Nanobody mutations against a cyanobacterial phosphopantetheine-binding protein

The target is a phosphopantetheine-binding protein from Cyanophyceae, possibly a single domain of it: MSDTNQAKLFEILATVAETDVGKVSSEIDLTALGLSSIDVTEVMFEIEEEFLVEFPDQEDITKRFDGLKTVNDLLTIVNTLIAEKEGG

The starting nanobody binder, numbered sequentially rather than by an antibody scheme: EVQLVESGGGLVQPGGSLRLSCAASGFISRYALTAWFRQAPGKEREGVSGIVARFGATYYADSVKGRFTISSDNAKNTVYLQMNSLRPEDTAVYYCARIDRPTRYEYEASEYDYWGKGTLVTVSS

All structures and binding effects here come from computed models of the complex, not from measurements.

Step 1. Does histidine in place of the binder's Thr103, in CDR3, weaken the interaction?

Result: No, the predicted interaction is essentially unaffected. Either side chain only grazes the target's Ile38 and Glu42, so the ring seems to have little to work with. The starting design stays.

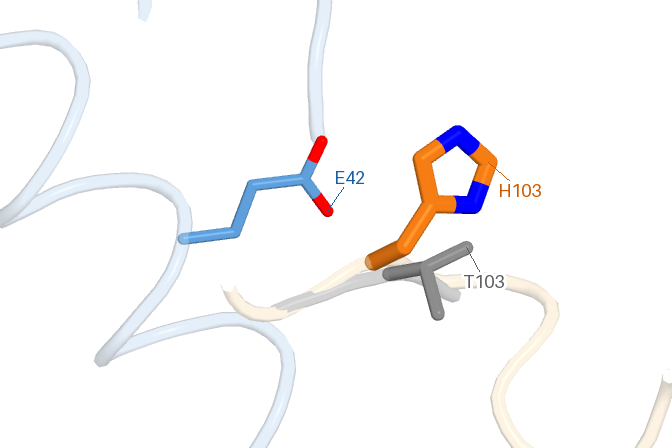
Histidine in place of Thr103 near the target's Glu42, with the old side chain gray, the new one orange and the target blue. Dashes in these pictures mark polar contacts in a single prediction; the text counts only contacts that most of the models share.

Step 2. How does a variant with methionine in place of Pro102 and proline in place of Arg104, both in CDR3, compare?

Result: It is predicted to bind far more weakly, and no reliable complex emerges. Pro102 rested on the target's Thr41 and Glu42, while Arg104 formed salt bridges with the target's Glu18 and Asp39. Removing that charge and relocating a rigid proline may both disrupt the loop's fit.

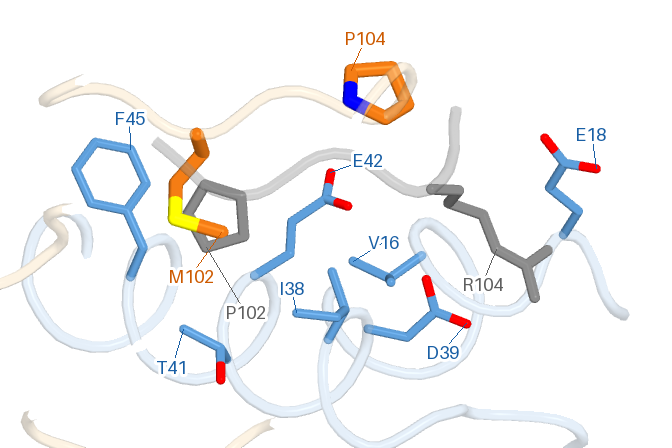
Methionine at 102 and proline at 104, with the target's Glu18, Asp39, Thr41 and Glu42.

Step 3. In which direction does threonine in place of Arg54, in CDR2, push binding?

Result: Upward, in the model. Arginine hardly reached the target's Asp57 and Gln58. Threonine sits against Asp57, and its backbone hydrogen-bonds to that of Gln58. A shorter side chain may let CDR2 settle closer, although the binder's Arg101 loses its salt bridges. This becomes the best design so far.

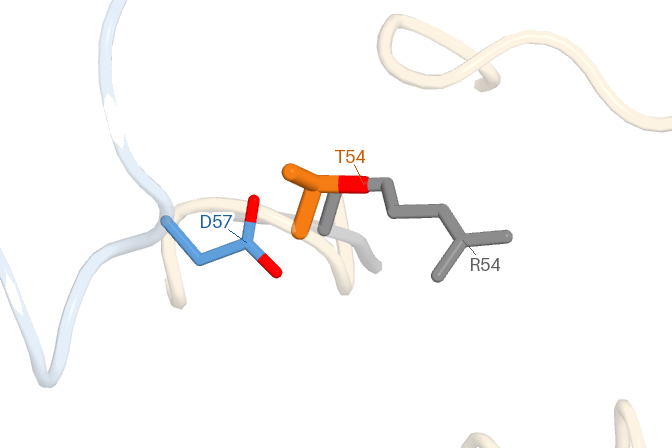
Threonine in place of Arg54, beside the target's Asp57.

Step 4. Are aspartate in place of Gly56 (CDR2) and lysine in place of Arg104 together positive, negative or null for affinity?

Result: Positive, the prediction says. Aspartate leans on the target's Gln58, which glycine scarcely met. Lysine gives up the salt bridge to the target's Glu18, keeps one to Glu42 and hydrogen-bonds to the backbone of Val16. The binder's Phe55 also reaches the target's Ile61. Neither mutation can be credited alone, and both carry forward.

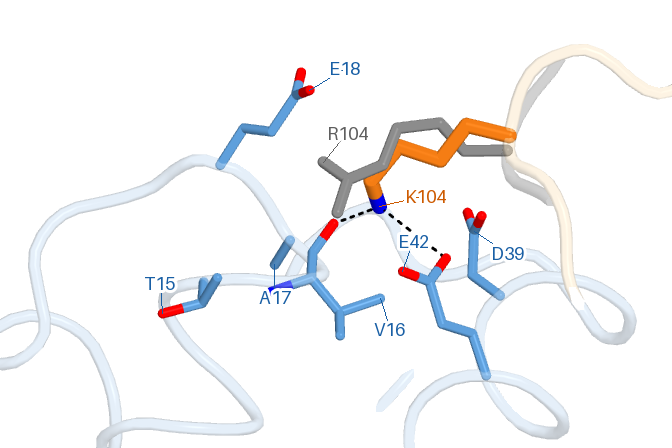
Lysine in place of Arg104, among the target's Val16, Glu18, Asp39 and Glu42.

Step 5. Do methionine in place of the binder's Phe55 (CDR2) and lysine in place of Thr103 weaken the interaction?

Result: Yes, the predicted loss is large. The phenyl ring lay against the target's Thr41, Met44, Phe55 and Ile61, whereas methionine reaches only Thr41 and Met44. Position 103 remains marginal, so poorer filling of this hydrophobic patch is the likelier cause, though it is not isolated.

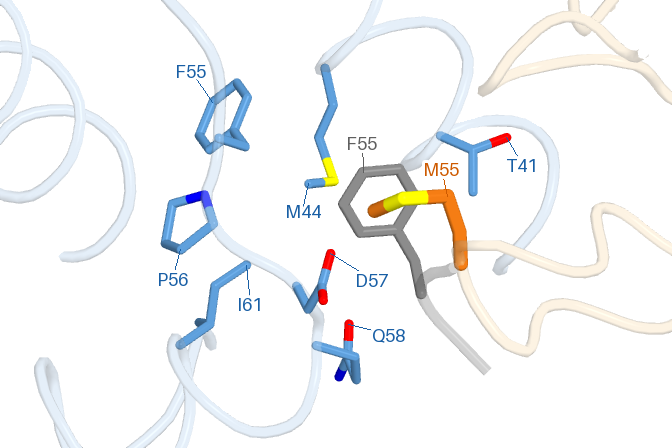
Methionine in place of the binder's Phe55, with the target's Thr41, Met44, Phe55 and Ile61.

Step 6. How does the binder fare with glutamate in place of Arg30, arginine in place of Tyr31 and isoleucine in place of Leu33, all in CDR1, plus phenylalanine in place of Tyr59 in CDR2?

Result: Predicted binding is much weaker, with no dependable placement on the target. Arg30 paired with the target's Glu48, Glu54 and Asp57, which would probably repel glutamate. Tyr31 covered the target's Thr41, Met44 and Phe45 and hydrogen-bonded to Glu48. These losses look more serious than the conservative swaps near the target's Ile38.

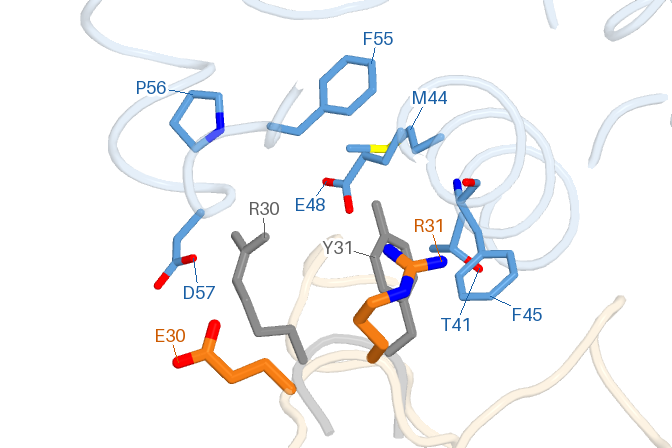
Glutamate at 30 and arginine at 31, laid onto the earlier pose near the target's Met44, Phe45, Glu48 and Asp57.

Step 7. Which way do lysine in place of Arg30 and methionine in place of Leu33 push binding?

Result: Nowhere; predicted binding stays about level. Lysine keeps the salt bridge to the target's Glu48 and the hydrogen bond to its Phe55 backbone, but lets go of Glu54 and Asp57. Methionine makes fuller contact with the target's Ile38. The effects may cancel or both be small, and neither mutation is kept.

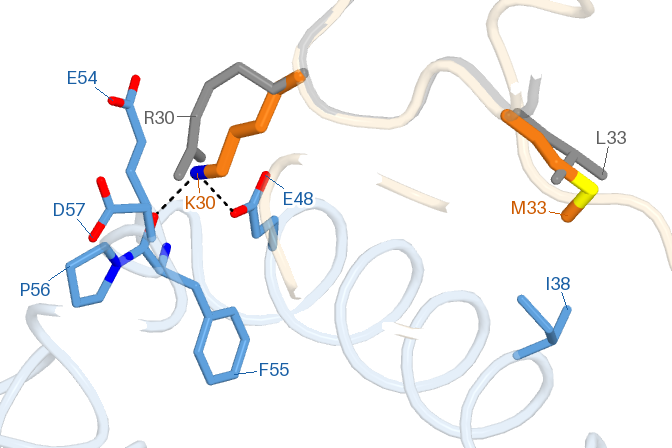
Lysine at 30 and methionine at 33, with the target's Ile38, Glu48, Glu54 and Asp57.

Step 8. How do valine in place of Ala57 (CDR2) and arginine in place of Lys104 rate for affinity?

Result: Negative, most likely, according to the model. Valine adds contact with the target's Ile38, and arginine trades the target's Glu42 for Glu18 and Asp39. However, the binder's Thr54 stops leaning on the target's Asp57, and its Phe55 leaves the target's Phe55 and Ile61. The extra bulk may unseat CDR2.

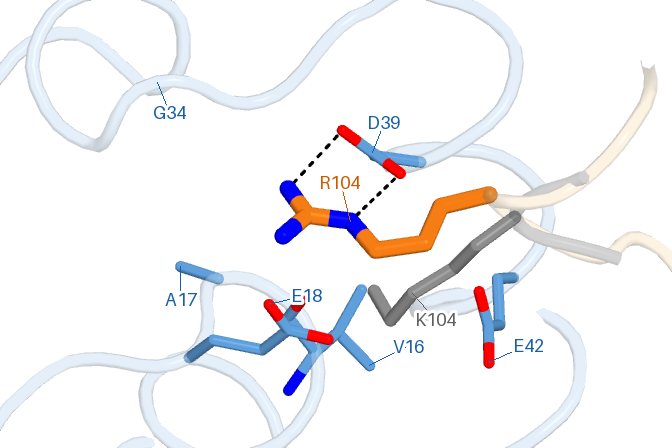
Arginine in place of Lys104, with the target's Val16, Glu18, Asp39 and Glu42.

Step 9. Does arginine in place of Thr54 weaken the interaction?

Result: Yes, sharply, in the prediction. Arginine keeps the backbone hydrogen bond to the target's Gln58 and even adds a salt bridge to Asp57. Meanwhile, the binder's Phe55 loses the target's Ile61, and its Arg30 loses the target's Glu54. The long side chain may disturb its neighbors, though the contacts hardly explain so large a drop.

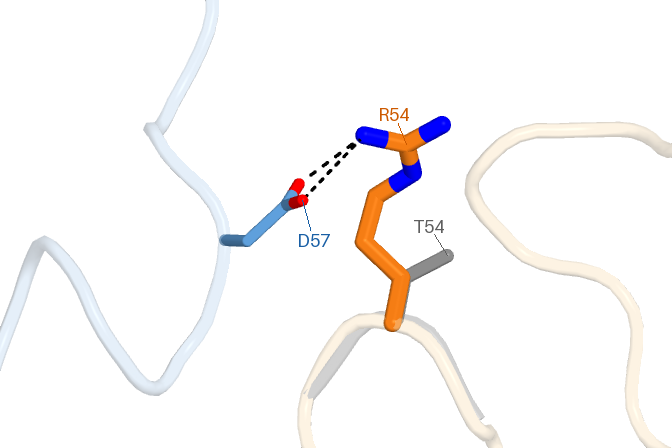
Arginine in place of Thr54, next to the target's Asp57.

Step 10. How does a variant compare that has arginine in place of both Thr54 and Lys104, plus proline in place of Ala109 and alanine in place of Asp113 in CDR3?

Result: It binds far more weakly in the model. Position 54 loses its backbone hydrogen bond to the target's Gln58, and position 104 moves its salt bridge from the target's Glu42 to Glu18. Positions 109 and 113 make no lasting contact before or after. Judging by step 9, Arg54 alone could account for the loss.

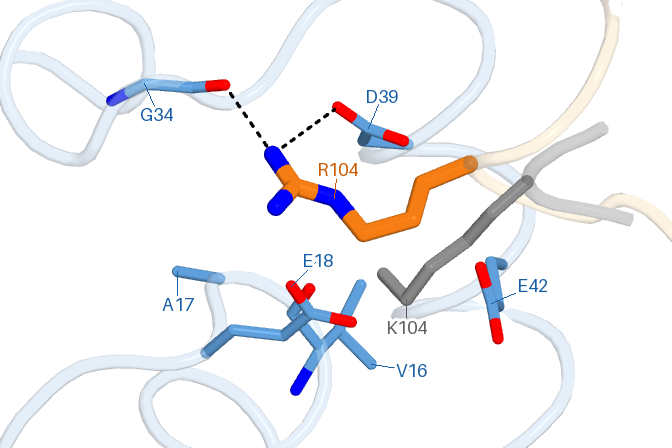
Arginine in place of Lys104, near the target's Val16, Glu18 and Glu42.

Step 11. Where does binding go with only arginine in place of Thr54 and arginine in place of Lys104?

Result: Steeply downward, as computed. The new arginines pair with the target's Asp57 and Glu18, but the hydrogen bonds to its Gln58 and Val16 backbones disappear. The binder's Arg30 also parts from the target's Glu54 and Asp57. A large loss therefore needs no change at 109 or 113.

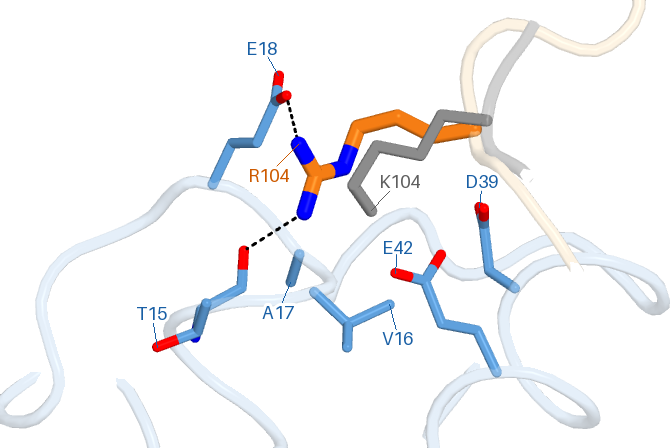
Arginine in place of Lys104, shown with the target's Val16, Glu18 and Asp39.

Step 12. Is aspartate in place of Tyr31 positive, negative or null for affinity?

Result: Negative, by prediction. Tyrosine spanned the target's Thr41, Met44, Phe45 and Glu48. Aspartate rests only on Phe45 and puts a negative charge near Glu48, where there had been a hydrogen bond. Lost packing and repulsion probably both contribute.

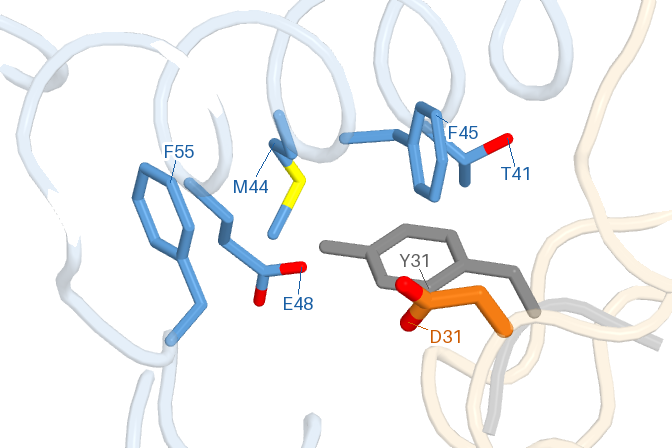
Aspartate in place of Tyr31, with the target's Thr41, Met44, Phe45 and Glu48.

Step 13. Is the interaction weakened by phenylalanine in place of Tyr31, methionine in place of Phe55, glutamate in place of Asp56 and asparagine in place of Pro102?

Result: Yes, the modelled interaction is much weaker. Phe31 lacks the hydroxyl that bonded to the target's Glu48, Met55 again misses the target's Phe55 and Ile61, and Glu56 only brushes the target's Gln58. Asn102 gains a hydrogen bond to the target's Thr41 but leaves Phe45. The blame cannot be divided, although Met55 recurs from step 5.

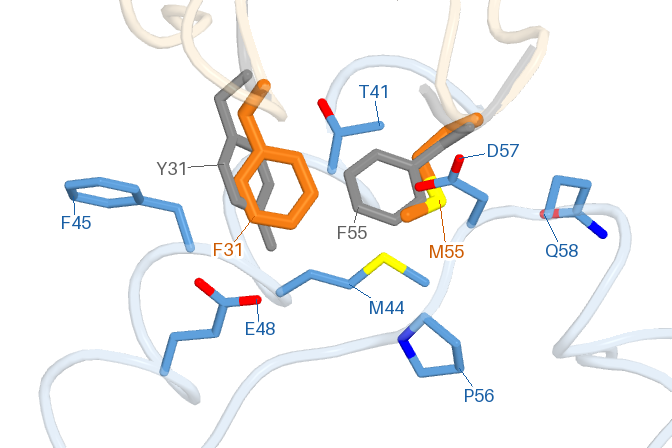
Phenylalanine at 31 and methionine at 55, with the target's Thr41, Met44, Phe45 and Glu48.

Step 14. How does the variant with aspartate in place of Tyr59 compare with the best design so far?

Result: It is predicted to bind about equally well. Aspartate nearly loses touch with the target's Ile38, but the binder's Val52 picks up that contact, perhaps compensating. The ring seems dispensable, though tyrosine stays.

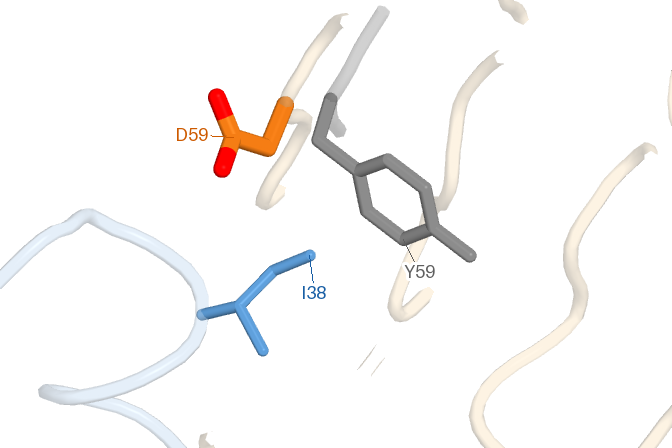
Aspartate in place of Tyr59, beside the target's Ile38.

Step 15. In which direction does tryptophan in place of Tyr59 push binding?

Result: Neither way to speak of, in the prediction. The larger ring lies on the target's Ile38 as tyrosine did, and no other contact changes. Position 59 appears tolerant, and the best design so far stands.

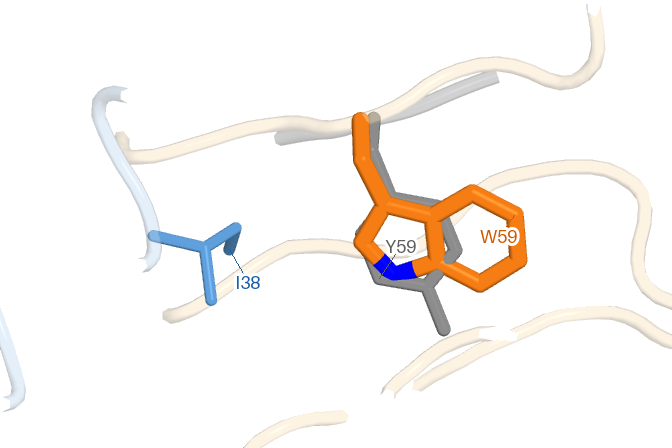
Tryptophan in place of Tyr59, beside the target's Ile38.

Step 16. How do arginine in place of Thr54, glycine in place of Asp56, valine in place of Ala57 and phenylalanine in place of Tyr107 (CDR3) rate together?

Result: Strongly negative for predicted affinity. Arg54 pairs with the target's Asp57, but both the backbone bond and position 56's packing against the target's Gln58 are lost. Val57 reaches the target's Ile38, while position 107 stays clear of the interface. Arg54 is again the leading suspect.

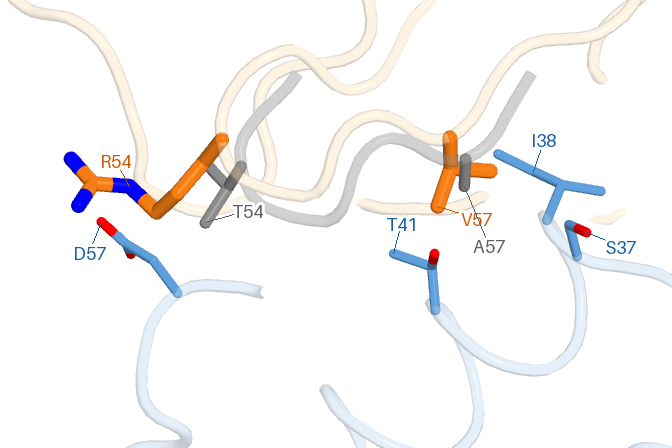
Arginine at 54 and valine at 57, with the target's Ser37, Ile38 and Asp57.

Step 17. Does aspartate in place of each of Arg30, Tyr31 and Tyr59, with isoleucine in place of Phe55, weaken the interaction?

Result: Yes, severely; the model finds no convincing bound arrangement. The variant removes both rings that covered the target's Met44 and adds negative charges where CDR1 faced the target's Glu48. Asp59 was tolerated alone, so the other mutations probably do the damage.

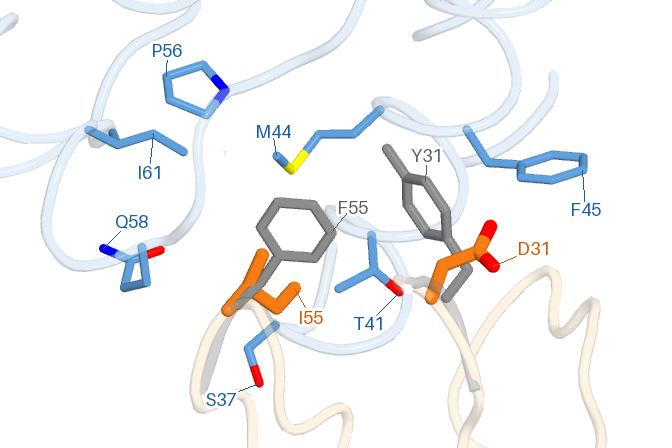
Aspartate at 31 and isoleucine at 55, laid onto the earlier pose near the target's Thr41, Met44, Phe45 and Ile61.

Step 18. How does the binder fare with tryptophan in place of Tyr59 and, in CDR3, valine in place of Ile99, isoleucine in place of Thr103 and tyrosine in place of Glu106?

Result: It is predicted to bind more tightly, and all four mutations are kept. Where glutamate only skimmed the target's Ile38, Tyr106 packs against it and hydrogen-bonds to the target's Ser36. The binder's Lys104 switches from the target's Glu42 to Asp39. Trp59 was neutral alone, Val99 makes no steady contact and Ile103 stays peripheral, so Tyr106 is the likeliest contributor, though untested by itself.

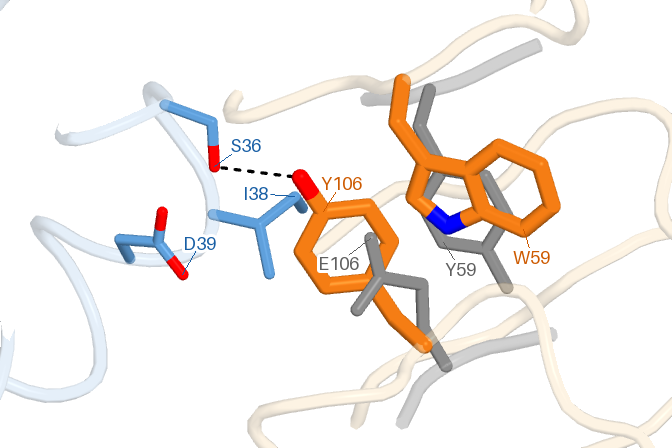
Tyrosine at 106 and tryptophan at 59, with the target's Ser36, Ile38 and Asp39.

The step 18 design is the best overall, with a confidently modelled interface and far better predicted binding than the start: EVQLVESGGGLVQPGGSLRLSCAASGFISRYALTAWFRQAPGKEREGVSGIVATFDATWYADSVKGRFTISSDNAKNTVYLQMNSLRPEDTAVYYCARVDRPIKYYYEASEYDYWGKGTLVTVSS

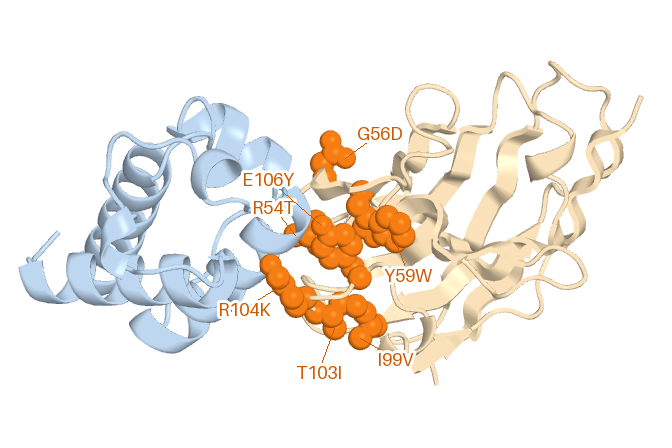
The final complex, with the target pale blue, the binder pale orange and side chains that differ from the start as orange spheres.

The predictions favor a binder that covers the target's hydrophobic patch with aromatic rings. The binder's Tyr31 lies across the target's Thr41, Met44 and Phe45 and hydrogen-bonds to Glu48, while the binder's Phe55 extends to the target's Phe55 and Ile61. The binder's Pro102 adds packing on the target's Glu42 and Phe45.

Around that core, they favor positive charges facing the target's acids: arginine or possibly lysine at 30 for Glu48, and lysine at 104 for Asp39 or Glu42. Compact threonine at 54 is preferred, with Asp56 resting on the target's Gln58. Tyrosine at 106 appears to suit the target's Ser36 and Ile38, whereas binder positions 59 and 103 seem forgiving.

The models argue against acidic residues at binder positions 30 and 31, against giving up the ring at 55 or the proline at 102, and against arginine at 54, although only aspartate at 31 and arginine at 54 were tested alone. That arginine shows that even on this acidic surface, an extra salt bridge need not improve predicted binding.